# Side-chain changes in a minibinder against a GAF domain-containing protein

The target was a GAF domain-containing protein from *Salinisphaera orenii*.

Target sequence: MDEVLEQLATAVESDDLEALVRPFLSILERVSGLESTYMTRIDTDRGIQDILFARNSGDLTVAEGLTVPWGDTLCKRALEDDVTWATDVPTRWGDSAAAGELGLVTYVNEPVTIGDDRVYGTCAARARRGCRKRPTRAA

Starting binder sequence: MKKINKKKFRKKLKEISLEILEEYPGYSKGAKASGLMSLLAYLVAIYDLNIVEFSDDEDIDDEDFEEFIKYIRNKVENAKNKNEKYIEEEN

Backbone model:
Amino acid sequence: MDEVLEQLATAVESDDLEALVRPFLSILERVSGLESTYMTRIDTDRGIQDILFARNSGDLTVAEGLTVPWGDTLCKRALEDDVTWATDVPTRWGDSAAAGELGLVTYVNEPVTIGDDRVYGTCAARARRGCRKRPTRAA
Amino acid sequence: MKKINKKKFRKKLKEISLEILEEYPGYSKGAKASGLMSLLAYLVAIYDLNIVEFSDDEDIDDEDFEEFIKYIRNKVENAKNKNEKYIEEEN
Repeated sequence: MDEVLEQLATAVESDDLEALVRPFLSILERVSGLESTYMTRIDTDRGIQDILFARNSGDLTVAEGLTVPWGDTLCKRALEDDVTWATDVPTRWGDSAAAGELGLVTYVNEPVTIGDDRVYGTCAARARRGCRKRPTRAA
Repeated sequence: MKKINKKKFRKKLKEISLEILEEYPGYSKGAKASGLMSLLAYLVAIYDLNIVEFSDDEDIDDEDFEEFIKYIRNKVENAKNKNEKYIEEEN
């Protein structure tokens, strides 16, 4: 916890957006245990999603700087389903070849809306199958 | 476009982040993660859209600043509370 607080103190002193965001993505991974954490911007009029910042601590890779078709994203599925935390990706979105090929089990999507109810973007996180870092709750 | 004192804003960001990270009210790790994700997303949006002008001027009216911070705190709290149940691991 002390290391996390130190990273935060450093982050909030920065004038540079990247220098601010990078420690936050690191803190988010430590708190959540999710191995890919990233920030996106959405333009539904152009049908695209931009990956603005990404942190990948495991084998799973989100490509920072990439622009992807909006219609292919799990972000779109999560927004349409009104879901922020999906811990059942293979069941919920089993028809997503990309999610299946990546072995995703957990996908998190926290939307941000500014001013006019349009979604500016999302902070997202994802992890491959199973709770290697977290035990599954017993039923 | 509102002017916001840069030092005051950074101080508030630190306060909000510490509030999210404390285990004090019994928030789950999932709720804490959602709060952090909401805060980060709003920070990026604020900077990218130039919603406010950051200034060193200490004489700026605090009324607009407090309203802006209250808005951010509200969004962060909603994210934490909405997702309290989803990352509830044992215990």

All structures and binding effects described here were predicted, not measured.

## Step 1

Changing the binder from K to R at positions 14 and 82 made no appreciable predicted difference, so the starting design remained the reference. Binder residue 14 moved from target A9 to V12, while residue 82 switched its salt bridge from target D82 to E110. With charge conserved, these may have been even exchanges.

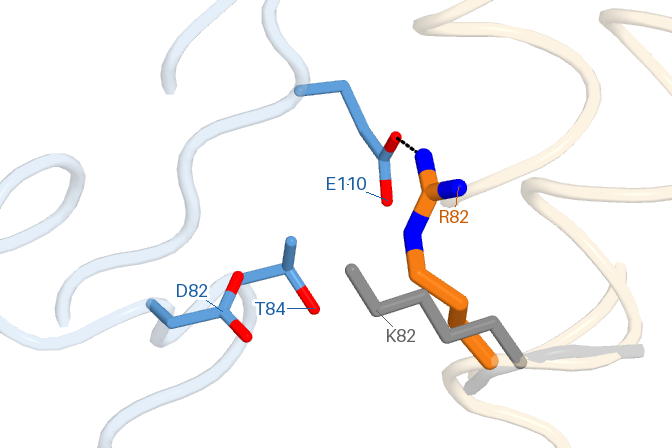
K to R at position 82 near target D82, T84 and E110, with the old side chain gray, the new orange and target residues blue. Only one of the repeated predictions is pictured each time, with dashes for its possible hydrogen bonds; some don't hold up in repeat predictions, and the text doesn't count them.

## Step 2

Four changes, D to Y at position 48, I to M at 51, Y to V at 86 and E to Q at 88, gave a large predicted loss and were dropped. Binder Y48 still hydrogen-bonded to target Y120 but, being uncharged, could not replace the salt bridge to R41. Binder residues 51 and 86 left target I114 and W85, respectively, and the pose shifted. Any of these could have contributed.

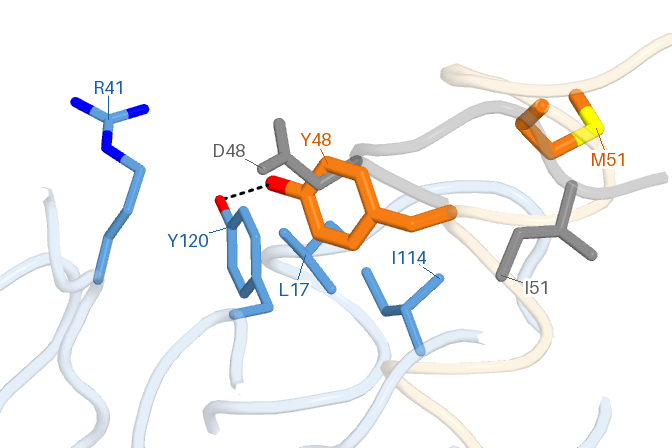
D to Y at position 48 and I to M at 51, with target L17, R41, I114 and Y120.

## Step 3

With R to K at position 10 and A to G at 41, the design roughly matched the reference in silico and was not adopted. Binder K10 preserved the salt bridge to target D15, whereas G41 only grazed target M39 and V112. New hydrogen bonds to target T113 may have offset the thinner packing.

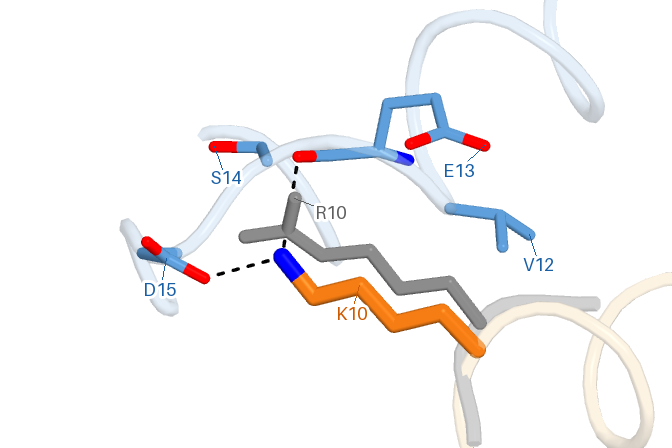
R to K at position 10, with target V12 through D15.

## Step 4

Combining K to R at position 82 with N to Y at 83 produced a predicted gain, and both were carried forward. Binder R82 again paired with target E110, and Y83 lay against target W85, giving up asparagine's hydrogen bond to T84. Because R82 had appeared in the neutral first step, aromatic packing was a plausible explanation, although neither change was tested alone.

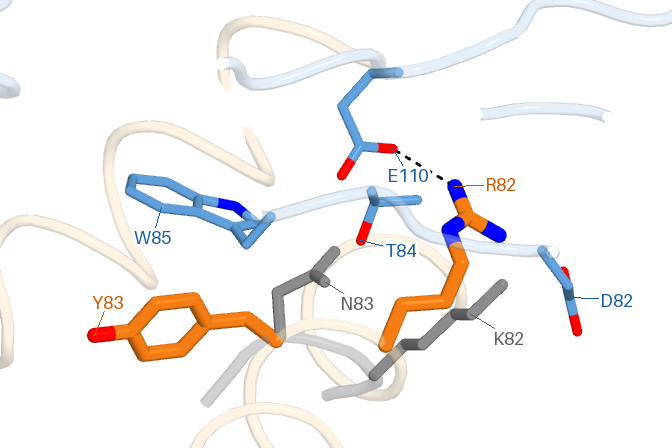
K to R at position 82 and N to Y at 83, with target D82, T84, W85 and E110.

## Step 5

A design with R to A at position 10, P to E at 25, K to T at 29 and A to V at 33 outperformed the reference in silico and replaced it. Binder A10 gave up arginine's salt bridge to target D15 and its backbone hydrogen bonds, resting on target A9 and V12. In the second helix, binder T29 and V33 both engaged target V31, while loop residue E25 made no lasting contact. Added nonpolar packing may have outweighed the lost polar bonds.

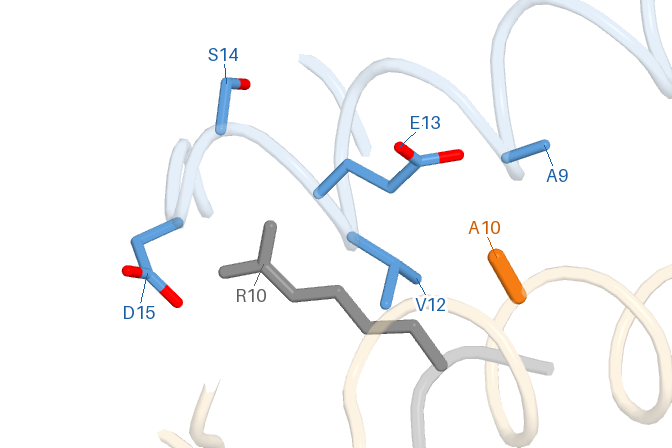
R to A at position 10, with target A9 and V12 through D15.

## Step 6

Changing Y to L at position 24 and S to A at 38 caused a large predicted loss, and neither was kept. Binder A38 met target E110, K14 left target L5, and loop residue 24 had no steady target contact before or after. These contacts did not explain the size of the loss.

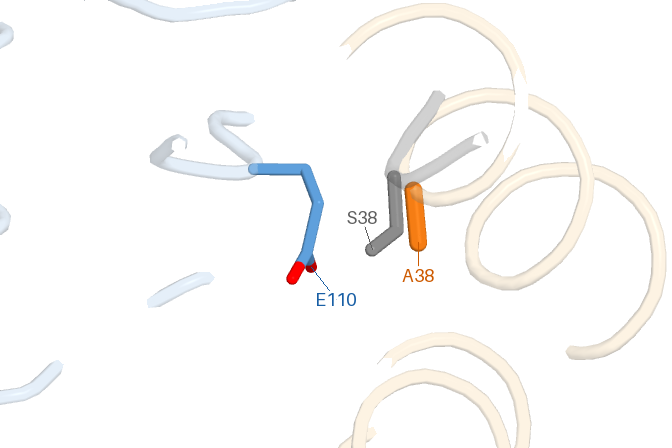
S to A at position 38, with target E110.

## Step 7

The combination of A to L at position 10, E to D at 22, G to V at 30 and A to V at 41 greatly underperformed in silico and was discarded. Binder V41 reached target T122 and C123 as well as M39 and V112. Binder V30 met target W85, which lost its hydrogen bond to binder S34. The branched valines may have crowded the interface or strained the second helix.

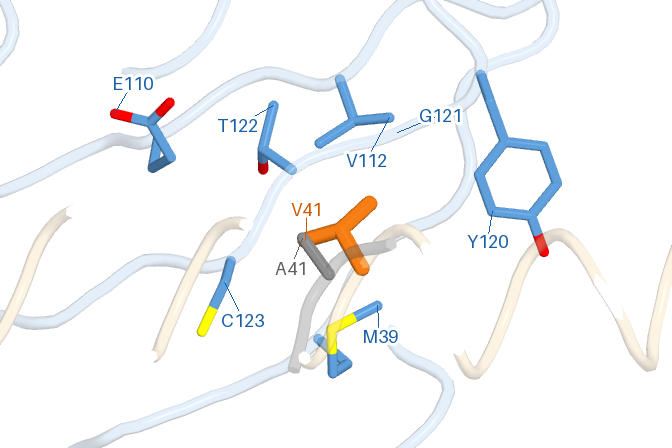
A to V at position 41, with target M39, V112, T122 and C123.

## Step 8

Changing L to I at position 13, K to R at 14, L to Q at 21 and D to V at 48 brought a predicted loss, leaving the reference in place. Binder Q21 gained a hydrogen bond to target R30, but V48 lost both the salt bridge to target R41 and the hydrogen bond to Y120. Removing the carboxylate was a likely contributor.

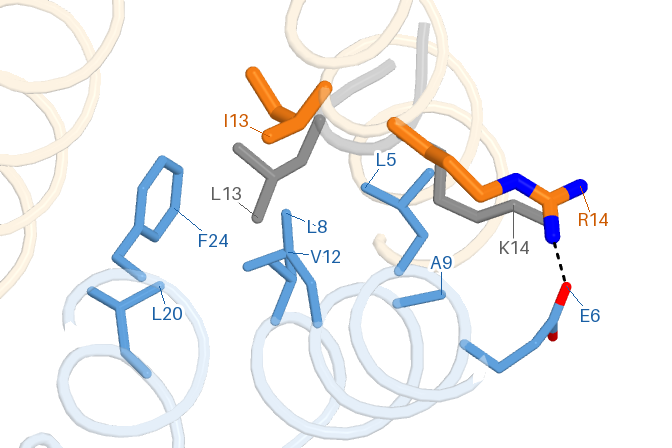
K to R at position 14 and L to I at 13, with target L5, E6, L8 and A9.

## Step 9

Together, K to Y at position 6 and D to Y at 48 gave a large predicted loss and were rejected. The tyrosines reached target L20 and L17, respectively, but salt bridges to target D15 and R41 disappeared and the binder shifted. Aromatic contacts apparently could not substitute for these charge pairs.

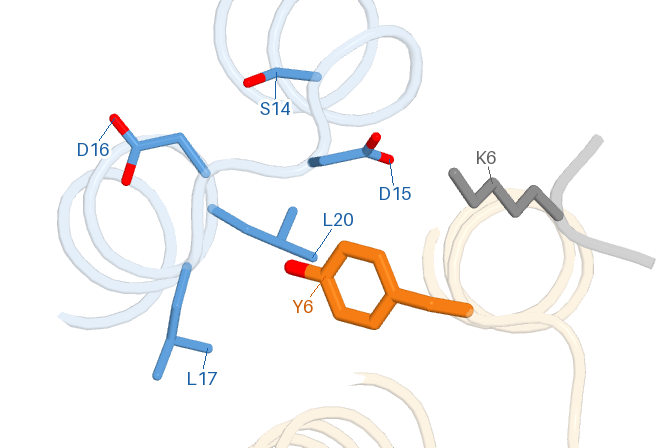
K to Y at position 6, with the old binder overlaid on the new pose near target D15, L17 and L20.

## Step 10

With G to N at position 26, V to I at 44, A to V at 45 and L to V at 49, the design underperformed by a wide margin in silico and was set aside. Binder I44 reached target V21 and F53, but binder residues 42, 45 and 49 all lost target I114. That loss, or three added β-branched residues in one helix, may have been responsible.

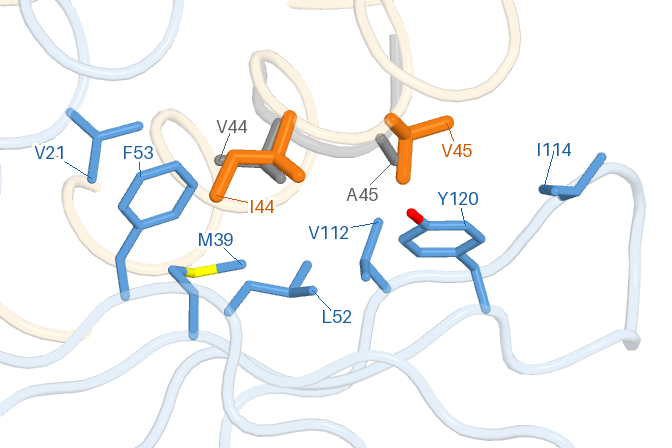
V to I at position 44 and A to V at 45, with target V21, M39, F53, V112, I114 and Y120.

## Step 11

Changing L to M at position 13, Y to F at 42, R to M at 82 and Y to R at 83 led to a large predicted loss, and the reference stood. Lacking a hydroxyl, binder F42 lost the hydrogen bond to the backbone of target T113. Binder M82 forfeited the salt bridge to target E110, and R83 offered target W85 no aromatic ring. Their individual costs could not be separated.

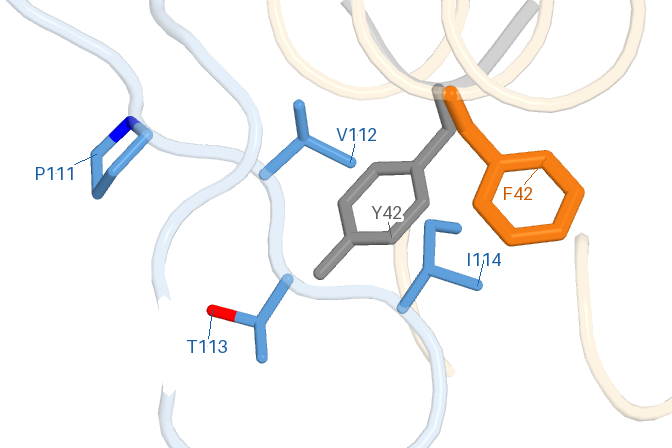
Y to F at position 42, with target P111 through I114.

## Step 12

A variant with E to S at position 22, V to A at 33, L to M at 40 and A to E at 45 underperformed in silico and was not retained. Binder M40 extended to target M39 and C123, but A33 withdrew from target V31 and S32. Binder E45 placed a charge against nonpolar target V112, possibly at a desolvation cost.

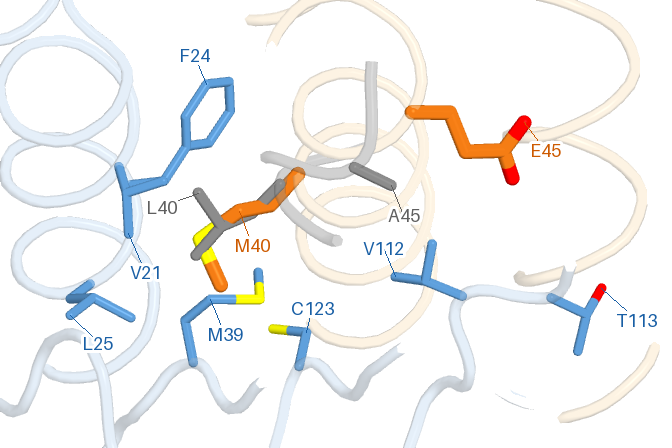
L to M at position 40 and A to E at 45, with target F24, M39, V112 and C123.

## Step 13

Changing K to H at position 6, M to V at 37, L to W at 39 and Y to H at 83 yielded a large predicted loss, and none was kept. The shorter binder V37 no longer reached target V108 or A124, H6 lacked the salt bridge to target D15, and H83 left target W85. Binder W39 added bulk against target F24 without finding new partners. Poorer fit may explain the accompanying shift in pose.

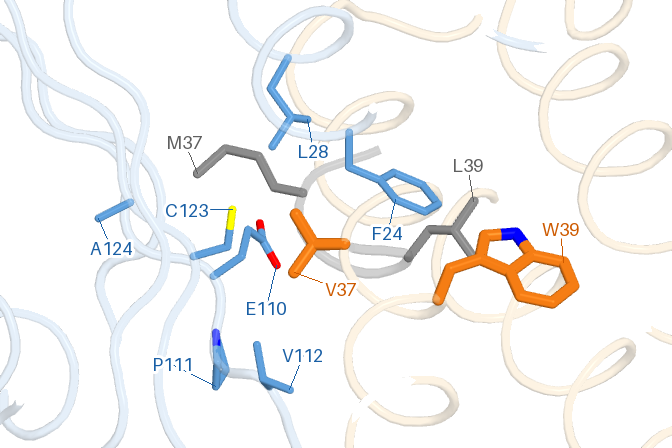
M to V at position 37 and L to W at 39, with target F24, L28, E110, C123 and A124.

## Step 14

With G to K at position 26, A to L at 45, A to G at 79 and Y to F at 86, the design outperformed in silico and became the reference. Binder L45 lay against target V112 and Y120, and F86 extended from target W85 onto V83 and T84. Binder residues 26 and 79 made little or no contact. Valine at 45 had met the same partners in step 10, so leucine's length or helix preference may have mattered, though its effect was not isolated.

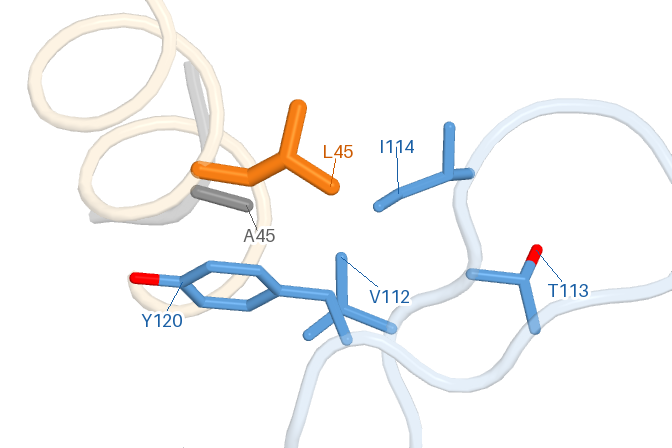
A to L at position 45, with target V112, T113, I114 and Y120.

## Step 15

Pairing Y to L at position 24 with A to G at 41 produced a large predicted loss, and both were dropped. Binder G41 loosened contact with target M39 and V112, as in the neutral step 3. Binder L24 had also featured in step 6, suggesting that Y24 might support the binder's own fold despite making no steady target contact.

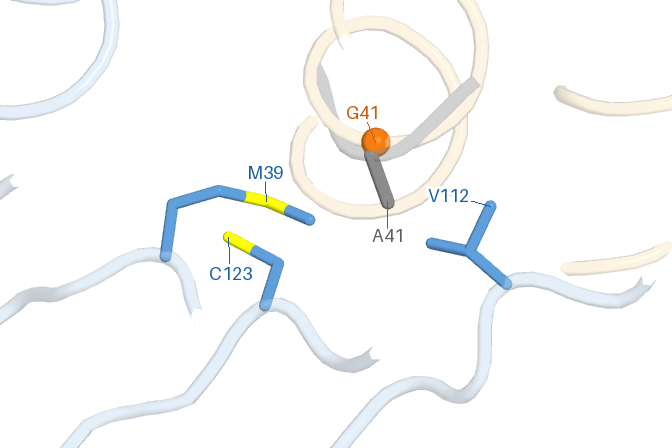
A to G at position 41, with target M39, V112 and C123.

## Step 16

The set of K to R at position 14, S to A at 17, G to R at 30 and L to M at 43 underperformed in silico and was not adopted. Binder R14 kept target L5 but lost A9 and the salt bridge to E6, while binder M43 lost target F24. Contact between binder R30 and target W85 apparently did not compensate.

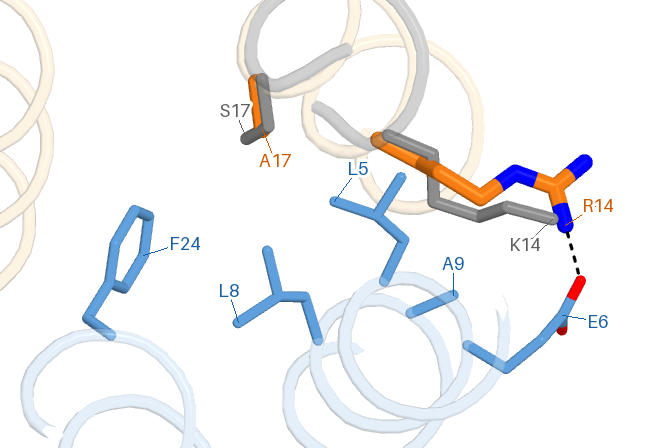
K to R at position 14 and S to A at 17, with target L5, E6, L8, A9 and F24.

## Step 17

Changing K to H at position 14, L to V at 21, V to Y at 44 and L to I at 49 gave a large predicted loss, so the reference was retained. Binder Y44 reached target R41, L52 and V112, but the pose moved, and binder residues 14, 21 and 49 lost target E6, I27 and I114, respectively. The tyrosine may have been too large for its site.

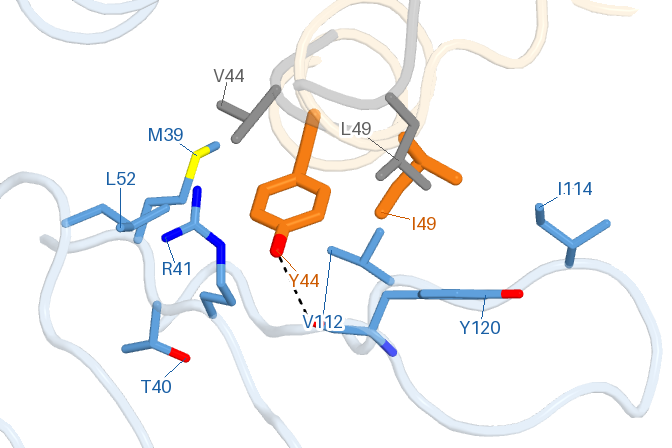
V to Y at position 44 and L to I at 49, with target M39, R41, L52, I114 and Y120.

## Final design

The best design combined steps 4, 5 and 14 and far outperformed the start in silico, with a confidently predicted interface.

Final binder sequence: MKKINKKKFAKKLKEISLEILEEYEKYSTGAKVSGLMSLLAYLVLIYDLNIVEFSDDEDIDDEDFEEFIKYIRNKVENGKNRYEKFIEEEN

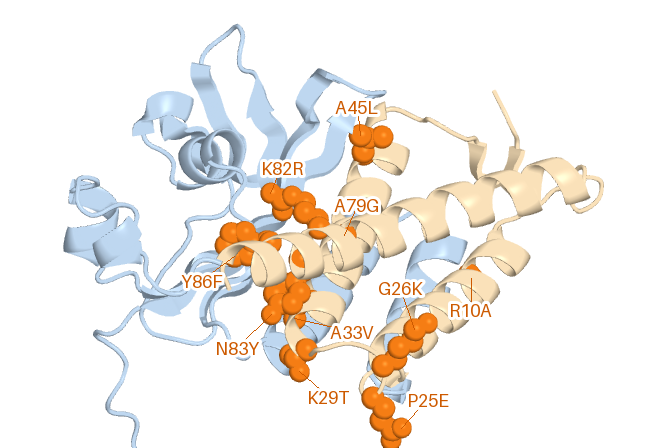
The final complex, with the target pale blue, the binder pale orange and side chains differing from the start as orange spheres.

## What the predictions favored

The predictions favored a largely nonpolar face on the binder's second helix. Its long M37 reached target L28, V108 and C123 through A125, and leucines 39, 40 and 43 surrounded target F24. Small A41 and aliphatic V44, L45 and L49 covered target M39, V112, I114 and Y120. Binder V33 and aromatic Y83 and F86 gathered around target W85.

Around this core, the favored polar pairs were binder D48 with target R41 and Y120, K6 with target D15, K14 with target E6, R82 with target E110, and Y42 with target T113.

Designs fared worse in silico when they removed the binder's acid at 48, shortened M37, replaced Y24, enlarged residues 30, 41 or 44, or put a charge at 45. Because changes always came in groups, these preferences remained inferences.